Q: A tryptophan sits beside a proline on a helix of this target, the thiol reductase thioredoxin from a Candidatus Bathyarchaeota archaeon. What does a binder need there?

The target sequence is: MSDVLTVVDFWHERCPWCLMLDPVINELAEEYAGKIKFVKLNVLQSLGNRKLALSYGIMGTPTLVFFCAGRIVGQAVGFMPKENLKKILNDMLQRHRDCIEKSTPLEI

The starting minibinder, 68 residues long, is: QSLASYIKSGALDNEEAALEIARDFGEKTENPELKLMYRMFKKNSKKMTRKQRHRVAKAIALYAYENQ

Folding the sequences together gives this model.
């Protein structure tokens, strides 16, 4: 079964670094369409979102958490320029490939 | 003149005022993170919509107030 690397962007409206990261993420979401699923999670939208962020150990925003089939394969904390984030995305795609290979049921 | 008075008055709800306030505090601050934050905002503002620039400017001003 095909599984797509998921990136969750933990952010909120009063976070300047988060708001500056949005255009960068929008560009990369377009460039990586079909390879990476981008999801935004507003940590101030609900108590549930706040608790979820805390359960992943999110101590500040923005934080990007990378998932393979519900398991964390990495995270990136803070604002970064597009070129830096692109390098991280490519590394996480490799980790996702490695994760999928380990999770694939035996062919027998 | 103070960030507290700007916040109380609602000045940050006006785009032009929010941009000027963010510039004023971002350029004059001794806080290295706030200075970098404003520099990055200015560098990246060309790629932002008018609404995005307003949101960031307001957030920078509020950040400056909280970290004086």
């Amino acid at each position: 079964m095909s599984d797509v690397l998921t990136v969750v962007d933990f952010w909120h409206e009063r976070c300047p670094w988060c708001l500056m990261l949005d255009p960068v993420i929008n560009e990369l979401a377009e460039e990586y369409a079909g390879k990476i699923k981008f999801v935004k999670l507003n940590v101030l939208q609900s108590l549930g979102n706040r608790k979820l962020a805390l359960s992943y150990g999110i101590m500040g925003t923005p934080t990007l958490v990378f998932f393979c089939a519900g398991r964390i394969v990495g995270q990136a904390v803070g604002f970064m320029p597009k070129e830096n984030l692109k390098k991280i995305l490519n590394d996480m795609l490799q980790r996702h490939r490695d994760c999928i290979e380990k999770s694939t049921p035996l062919e027998i | 003149q103070s960030l507290a008075s700007y916040i109380k008055s609602g000045a940050l709800d006006n785009e032009e005022a929010a941009l000027e306030i963010a510039r004023d505090f971002g350029e004059k601050t001794e806080n290295p993170e706030l200075k970098l934050m404003y520099r990055m905002f200015k560098k990246n503002s060309k790629k932002m919509t008018r609404k995005q620039r307003h949101r960031v400017a307001k957030a920078i001003a509020l950040y400056a107030y909280e970290n004086q």

A: The binder starts with its third and fourth helices against the target's Trp17, Pro16, Leu19, Met20 and Phe79. All structures here are predicted, and every binding verdict is computed from their interfaces rather than measured. Each variant is compared with the baseline, the best design so far.

Q: What happens when the binder takes p.Leu36Met, p.Phe41Val and p.Ala59Val together?

A: Leu36 rests on the target's Trp17, Phe41 grazes its Met20, and Ala59 meets its Pro16. Computed binding goes down sharply. The model finds no reliable placement for this variant, and the loss cannot be assigned to any one mutation.

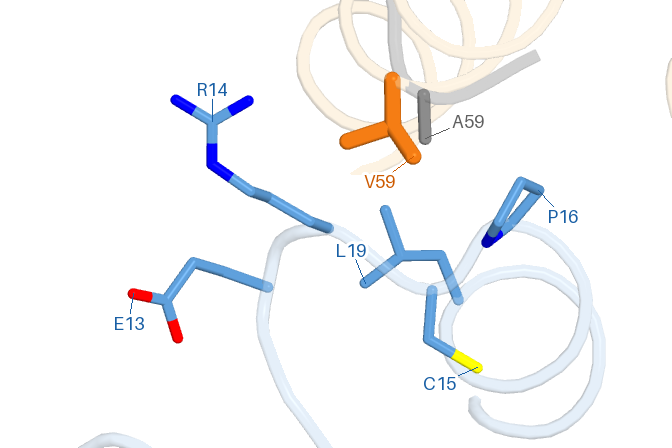
The p.Ala59Val site near target Pro16 and Leu19, with the old side chain gray, the new one orange and target residues blue. Here and below, any dashes link polar atoms that lie close in one sampled model; the text goes by what most predictions agree on, which may be fewer bonds.

Q: What about p.Asn44Leu?

A: Asn44, on the third helix, only brushes target Phe79. The mutation is expected to enhance affinity greatly, and it joins the baseline. Leu44 lies against target Met20 and Phe79, whose nonpolar surfaces probably suit a hydrocarbon side chain better than a polar amide.

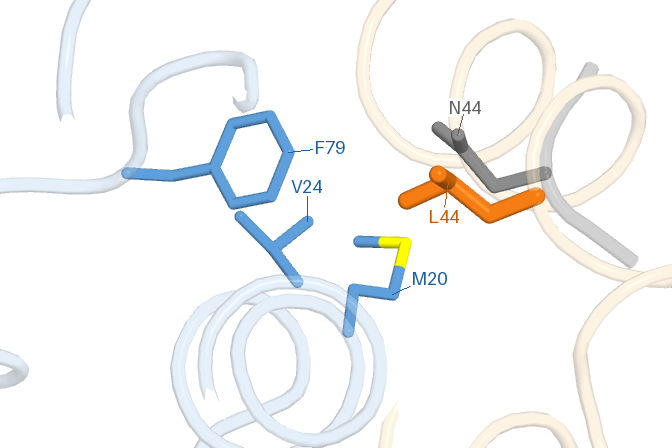
The p.Asn44Leu mutation beside target Met20, Val24 and Phe79.

Q: And p.Ile60Arg, on the fourth helix?

A: Ile60 sits against target Pro16. The change is predicted to be helpful and is carried forward. Arg60 hardly reaches that proline, but binder Glu33 now leans on target Trp17, and binder Phe41 on target Met20. The gain may come from the third helix settling closer.

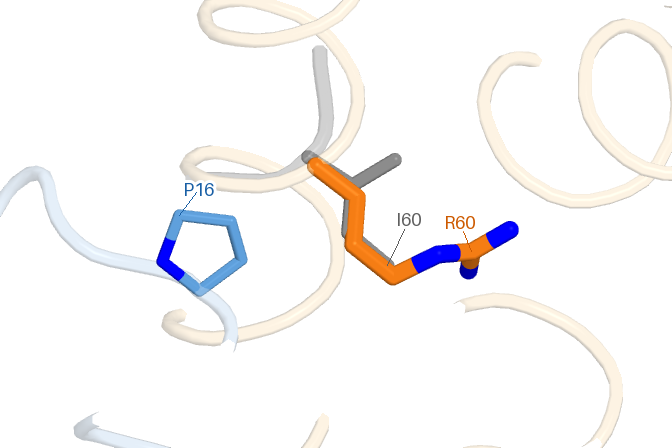
The p.Ile60Arg mutation next to target Pro16.

Q: How does p.Met37Tyr fare?

A: Met37 lies among the target's Pro16, Trp17 and Met20. This variant is far less likely to bind, by the model. No dependable complex emerges, perhaps because a rigid ring fits poorly where methionine can bend.

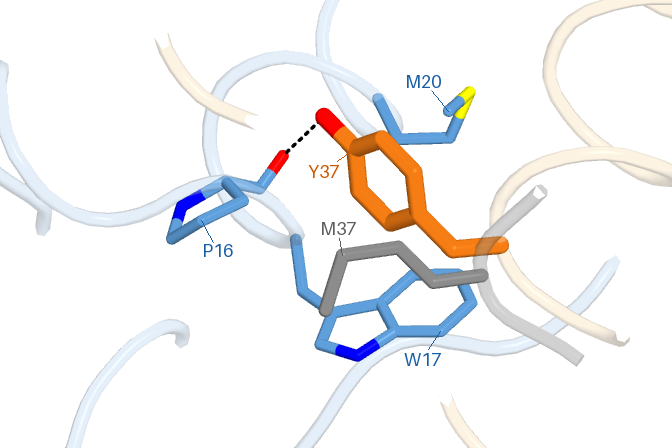
The p.Met37Tyr mutation among target Pro16, Trp17 and Met20.

Q: What of p.Glu33Asp, p.Leu44Gly and p.Glu66Arg?

A: Glu33 hydrogen-bonds to target Trp17, Leu44 covers target Met20 and Phe79, and Glu66 forms a salt bridge with target Arg14. The set is predicted to be very harmful. Its docking is uncertain. Shorter reach, lost nonpolar surface and charge repulsion could each contribute.

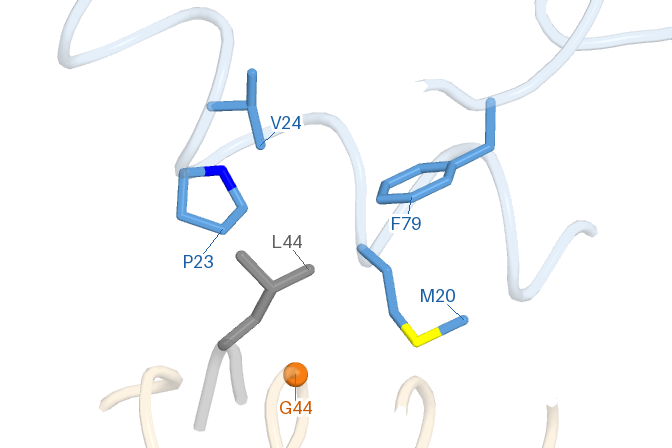
The p.Leu44Gly mutation, overlaid on the baseline's pose, near target Met20 and Phe79.

Q: Suppose the mutations are p.Glu33Ser, p.Met37Val and p.Phe41Ile?

A: Glu33 meets the target's Trp17, Phe41 its Met20, and Met37 both of those plus Pro16. Computed binding falls steeply, leaving no trustworthy arrangement to inspect. All three replacements are smaller, so gaps at the interface are one possible cause.

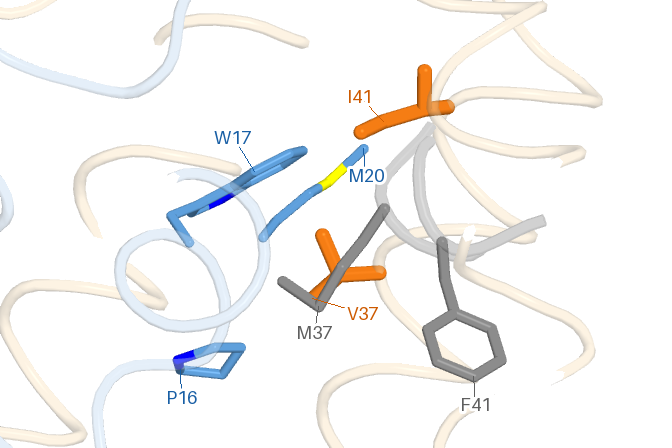
The p.Met37Val and p.Phe41Ile mutations with target Pro16, Trp17 and Met20.

Q: And p.Glu33Phe with p.Phe41Val and p.Glu66Asp?

A: The original residues contact target Trp17, Met20 and Arg14, respectively. This combination is expected to reduce affinity greatly. The model cannot settle on a binding position, so contacts do not show which mutation matters.

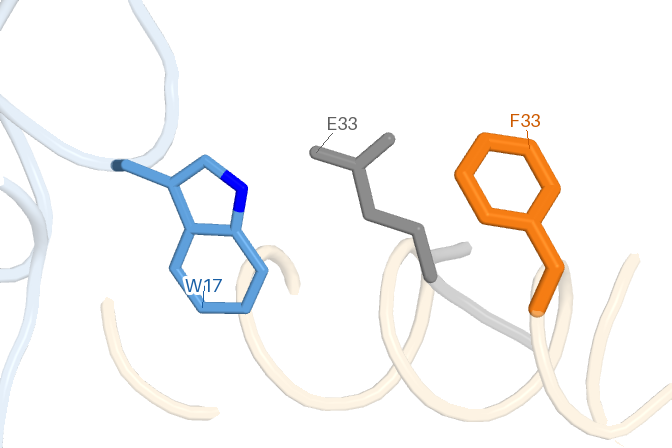
The p.Glu33Phe mutation beside target Trp17, superimposed on the baseline's pose.

Q: What does p.Glu66Val do alone?

A: Glu66 pairs with the positive charge of target Arg14. With valine, the design is much less likely to bind, by the model, and has no convincing placement. Valine cannot form that salt bridge, but its greasy, branched side chain may also suit this helix end poorly.

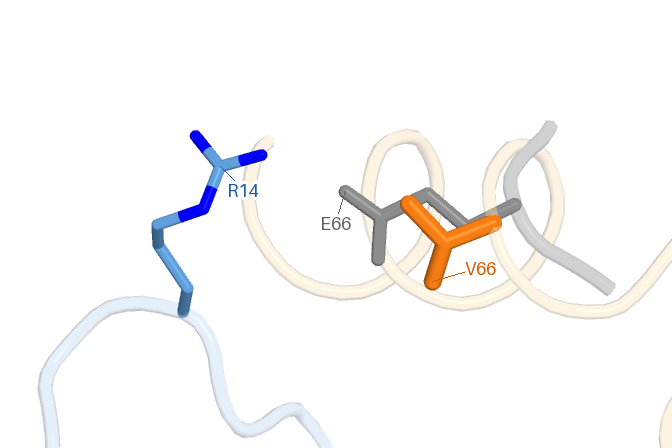
The p.Glu66Val mutation near target Arg14, overlaid on the baseline's pose.

Q: How about p.Leu44Met?

A: Leu44 nestles against target Met20 and Phe79. Computed binding goes down. Methionine reaches the same partners, so the contacts do not explain the drop. Leucine's more compact, less flexible shape may simply fit better.

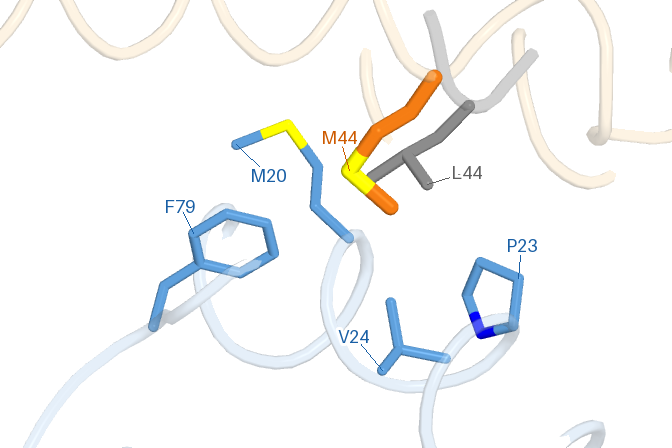
The p.Leu44Met mutation with target Met20, Pro23, Val24 and Phe79.

Q: What about p.Glu33Phe by itself?

A: Glu33 both touches target Trp17 and hydrogen-bonds to it. The swap is predicted to be harmful. Phe33 finds no lasting contact, although binder Arg55 gains a salt bridge to target Glu13 and binder Ala59 reaches target Arg14. These apparently fail to make up for losing the hold on the tryptophan.

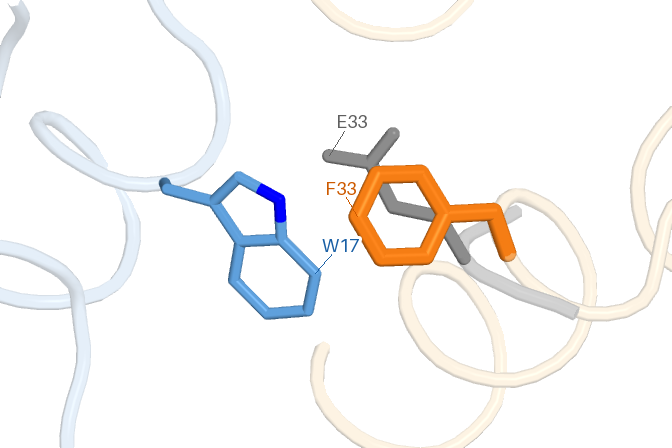
The p.Glu33Phe mutation next to target Trp17.

Q: What comes of p.Met37Leu, p.Arg55Val and p.Val56His?

A: Met37 spans the target's Pro16, Trp17 and Met20, Arg55 lies along its Leu19, and Val56 meets its Leu19 and Met20. A large reduction in affinity is expected. Leu37 keeps the same partners, His56 adds a hydrogen bond to the target's Pro16 backbone, and binder Met40 reaches target Met20. However, Val55 only skims target Leu19, and binder Glu33 stops leaning on target Trp17. The new contacts may come at the cost of overall fit.

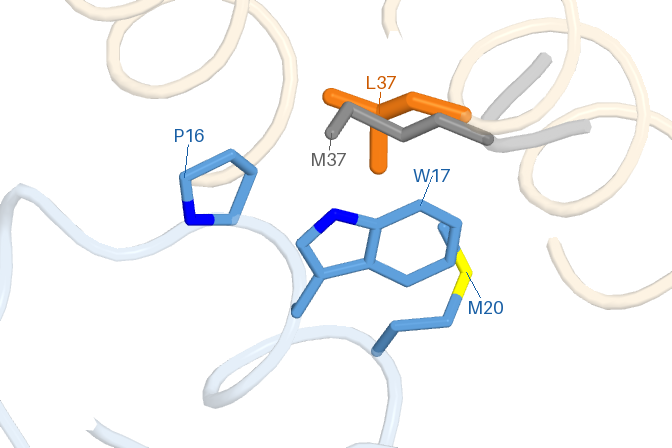
The p.Met37Leu mutation among target Pro16, Trp17 and Met20.

Q: And p.Met37Phe, p.Arg55Leu and p.Ala59Glu?

A: Met37 occupies that same cluster, with Arg55 on target Leu19 and Ala59 on target Pro16. Together these are predicted to be strongly harmful. Each replacement retains its partners, but binder Glu33 loses its packing against target Trp17, and binder Val56 leaves target Met20. Added bulk might be shifting the helices.

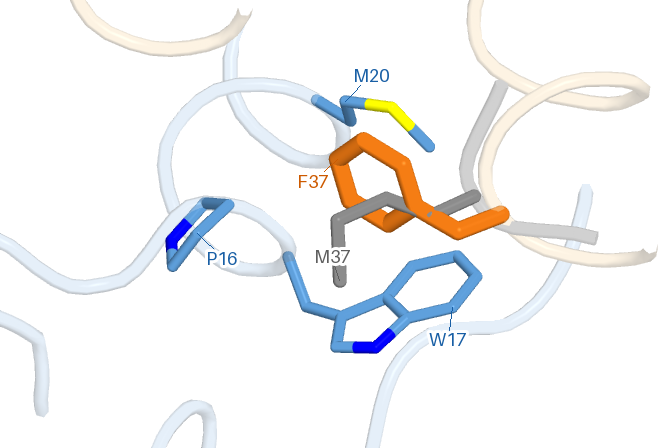
The p.Met37Phe mutation beside target Pro16, Trp17 and Met20.

Q: What if p.Met37Tyr comes with p.Ala59Tyr and p.Arg60Ser?

A: All three original residues meet the target's Pro16, Arg60 only faintly, and Met37 also touches its Trp17 and Met20. Computed binding goes down a long way. Tyr37 hydrogen-bonds to that proline's backbone, Tyr59 reaches target Arg14 and Leu19, and Ser60 has no stable partner. Binder Met40 gains target Met20 while binder Met48 and Val56 lose it, and binder Glu33 no longer rests on target Trp17. Tyr37 is a plausible cause, given its result alone.

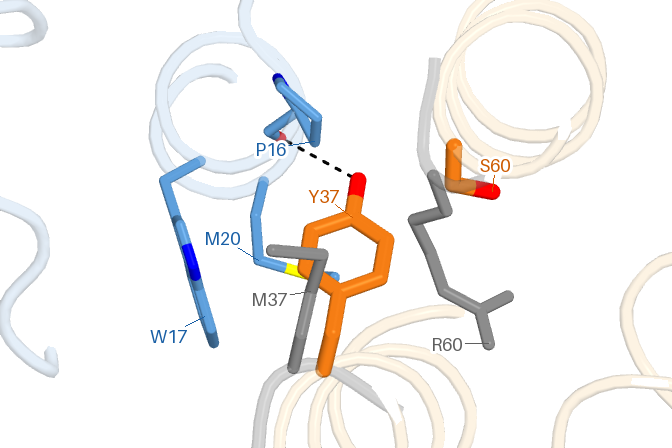
The p.Met37Tyr and p.Arg60Ser mutations with target Pro16, Trp17 and Met20.

Q: How does p.Ala59Tyr do on its own?

A: Ala59 touches target Pro16. The mutation is predicted to be harmless but brings no clear gain, so the baseline keeps alanine. Tyr59 spreads over target Arg14, Pro16 and Leu19, and binder Leu44 reaches target Val24. There seems to be room for a ring, with little reward for the extra contact.

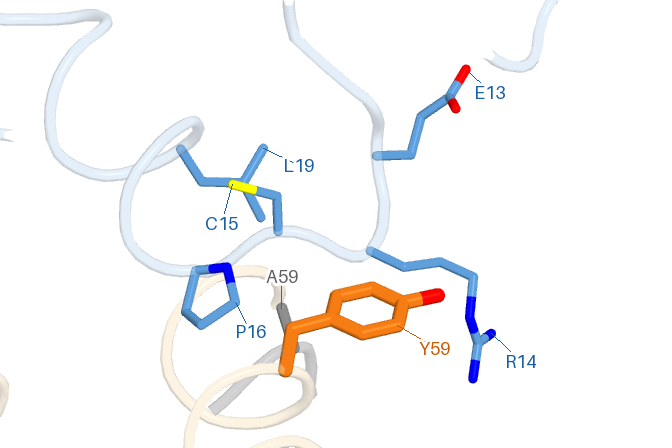
The p.Ala59Tyr mutation near target Arg14, Pro16 and Leu19.

Q: And p.Glu66Gln?

A: Glu66 makes the salt bridge to target Arg14. Computed binding stays about level, and the baseline is unchanged. Gln66 has no persistent target contact, so the bridge looks dispensable. The earlier loss with valine probably reflects its shape or nonpolar character more than the missing charge.

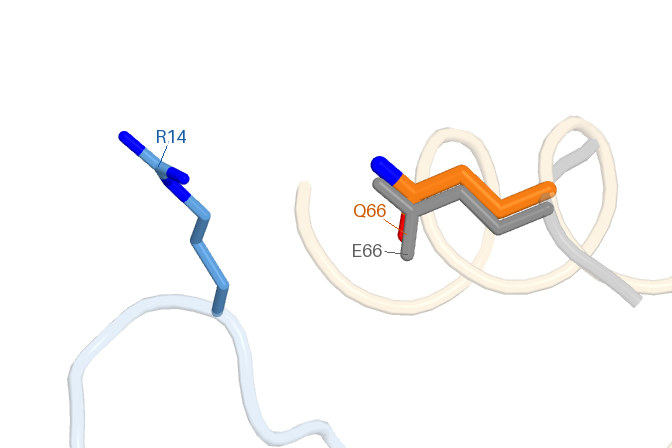
The p.Glu66Gln mutation beside target Arg14.

Q: What happens with p.Met37Trp?

A: Met37 is tucked against target Pro16, Trp17 and Met20. By the model, tryptophan makes binding far less likely. No credible bound structure results, and the bulky double ring is presumably too much for this space.

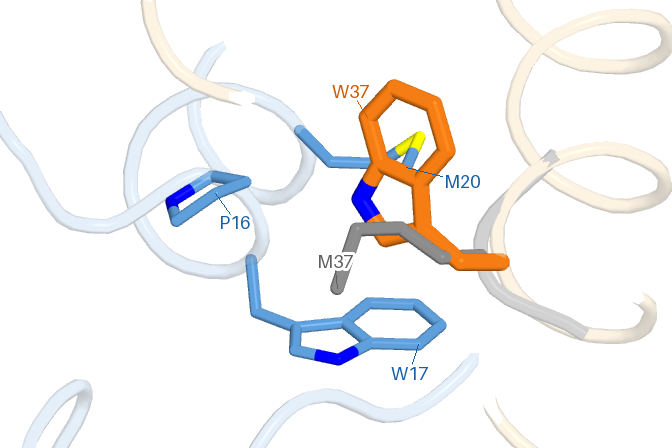
The p.Met37Trp mutation among target Pro16, Trp17 and Met20.

Q: What about p.Arg23Glu, p.Met40Glu and p.Ala61Leu?

A: Met40 rests on target Trp17 and Phe79, while Arg23 and Ala61 make no consistent contact with the target. The trio is expected to enhance affinity and becomes the baseline. Glu40 keeps both aromatic partners, perhaps through the carbon part of its side chain, and Glu23 and Leu61 stay off the interface. The contacts do not explain the gain, and no single mutation can take credit.

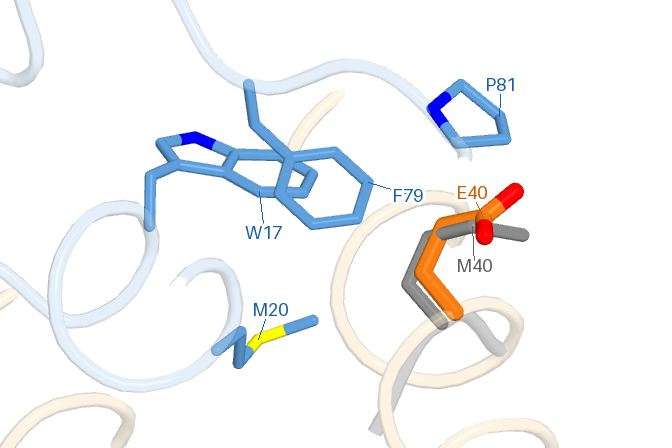
The p.Met40Glu mutation with target Trp17, Met20, Phe79 and Pro81.

Q: Which design comes out best overall?

A: The one carrying p.Arg23Glu, p.Met40Glu, p.Asn44Leu, p.Ile60Arg and p.Ala61Leu. It is far more likely to bind than the starting design, by the model, and its interface is predicted with confidence.

Its sequence is: QSLASYIKSGALDNEEAALEIAEDFGEKTENPELKLMYREFKKLSKKMTRKQRHRVAKARLLYAYENQ

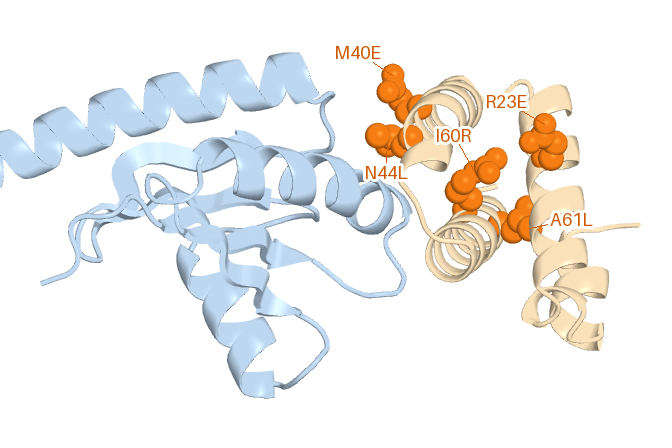
The whole final complex, with the target pale blue, the binder pale orange and side chains that differ from the start as orange spheres.

Q: So what does this target want from a binder?

A: The predictions favor close, mostly nonpolar cover over the target's Pro16, Trp17, Leu19, Met20 and Phe79. On the binder's third helix, that means flexible methionine at 37, leucine at 44 in preference to methionine or asparagine, and glutamate at 33 to accept a hydrogen bond from the tryptophan. Binder Leu36 and Glu40 also flank that ring.

Binder Phe41, Met48 and Val56 help surround target Met20, binder Arg55 covers target Leu19, and binder Ala59 and Tyr63 meet target Pro16. Binder Lys47 forms a salt bridge with target Glu27, though its value is untested. Arginine is favored over isoleucine at binder position 60, while 59 tolerates tyrosine and 66 tolerates glutamine.

The predictions argue against giving the binder large rings at 37, phenylalanine at 33 or valine at 66. They also disfavor combinations that add a hydrogen bond while loosening the existing fit around the target's Trp17, Leu19 or Met20.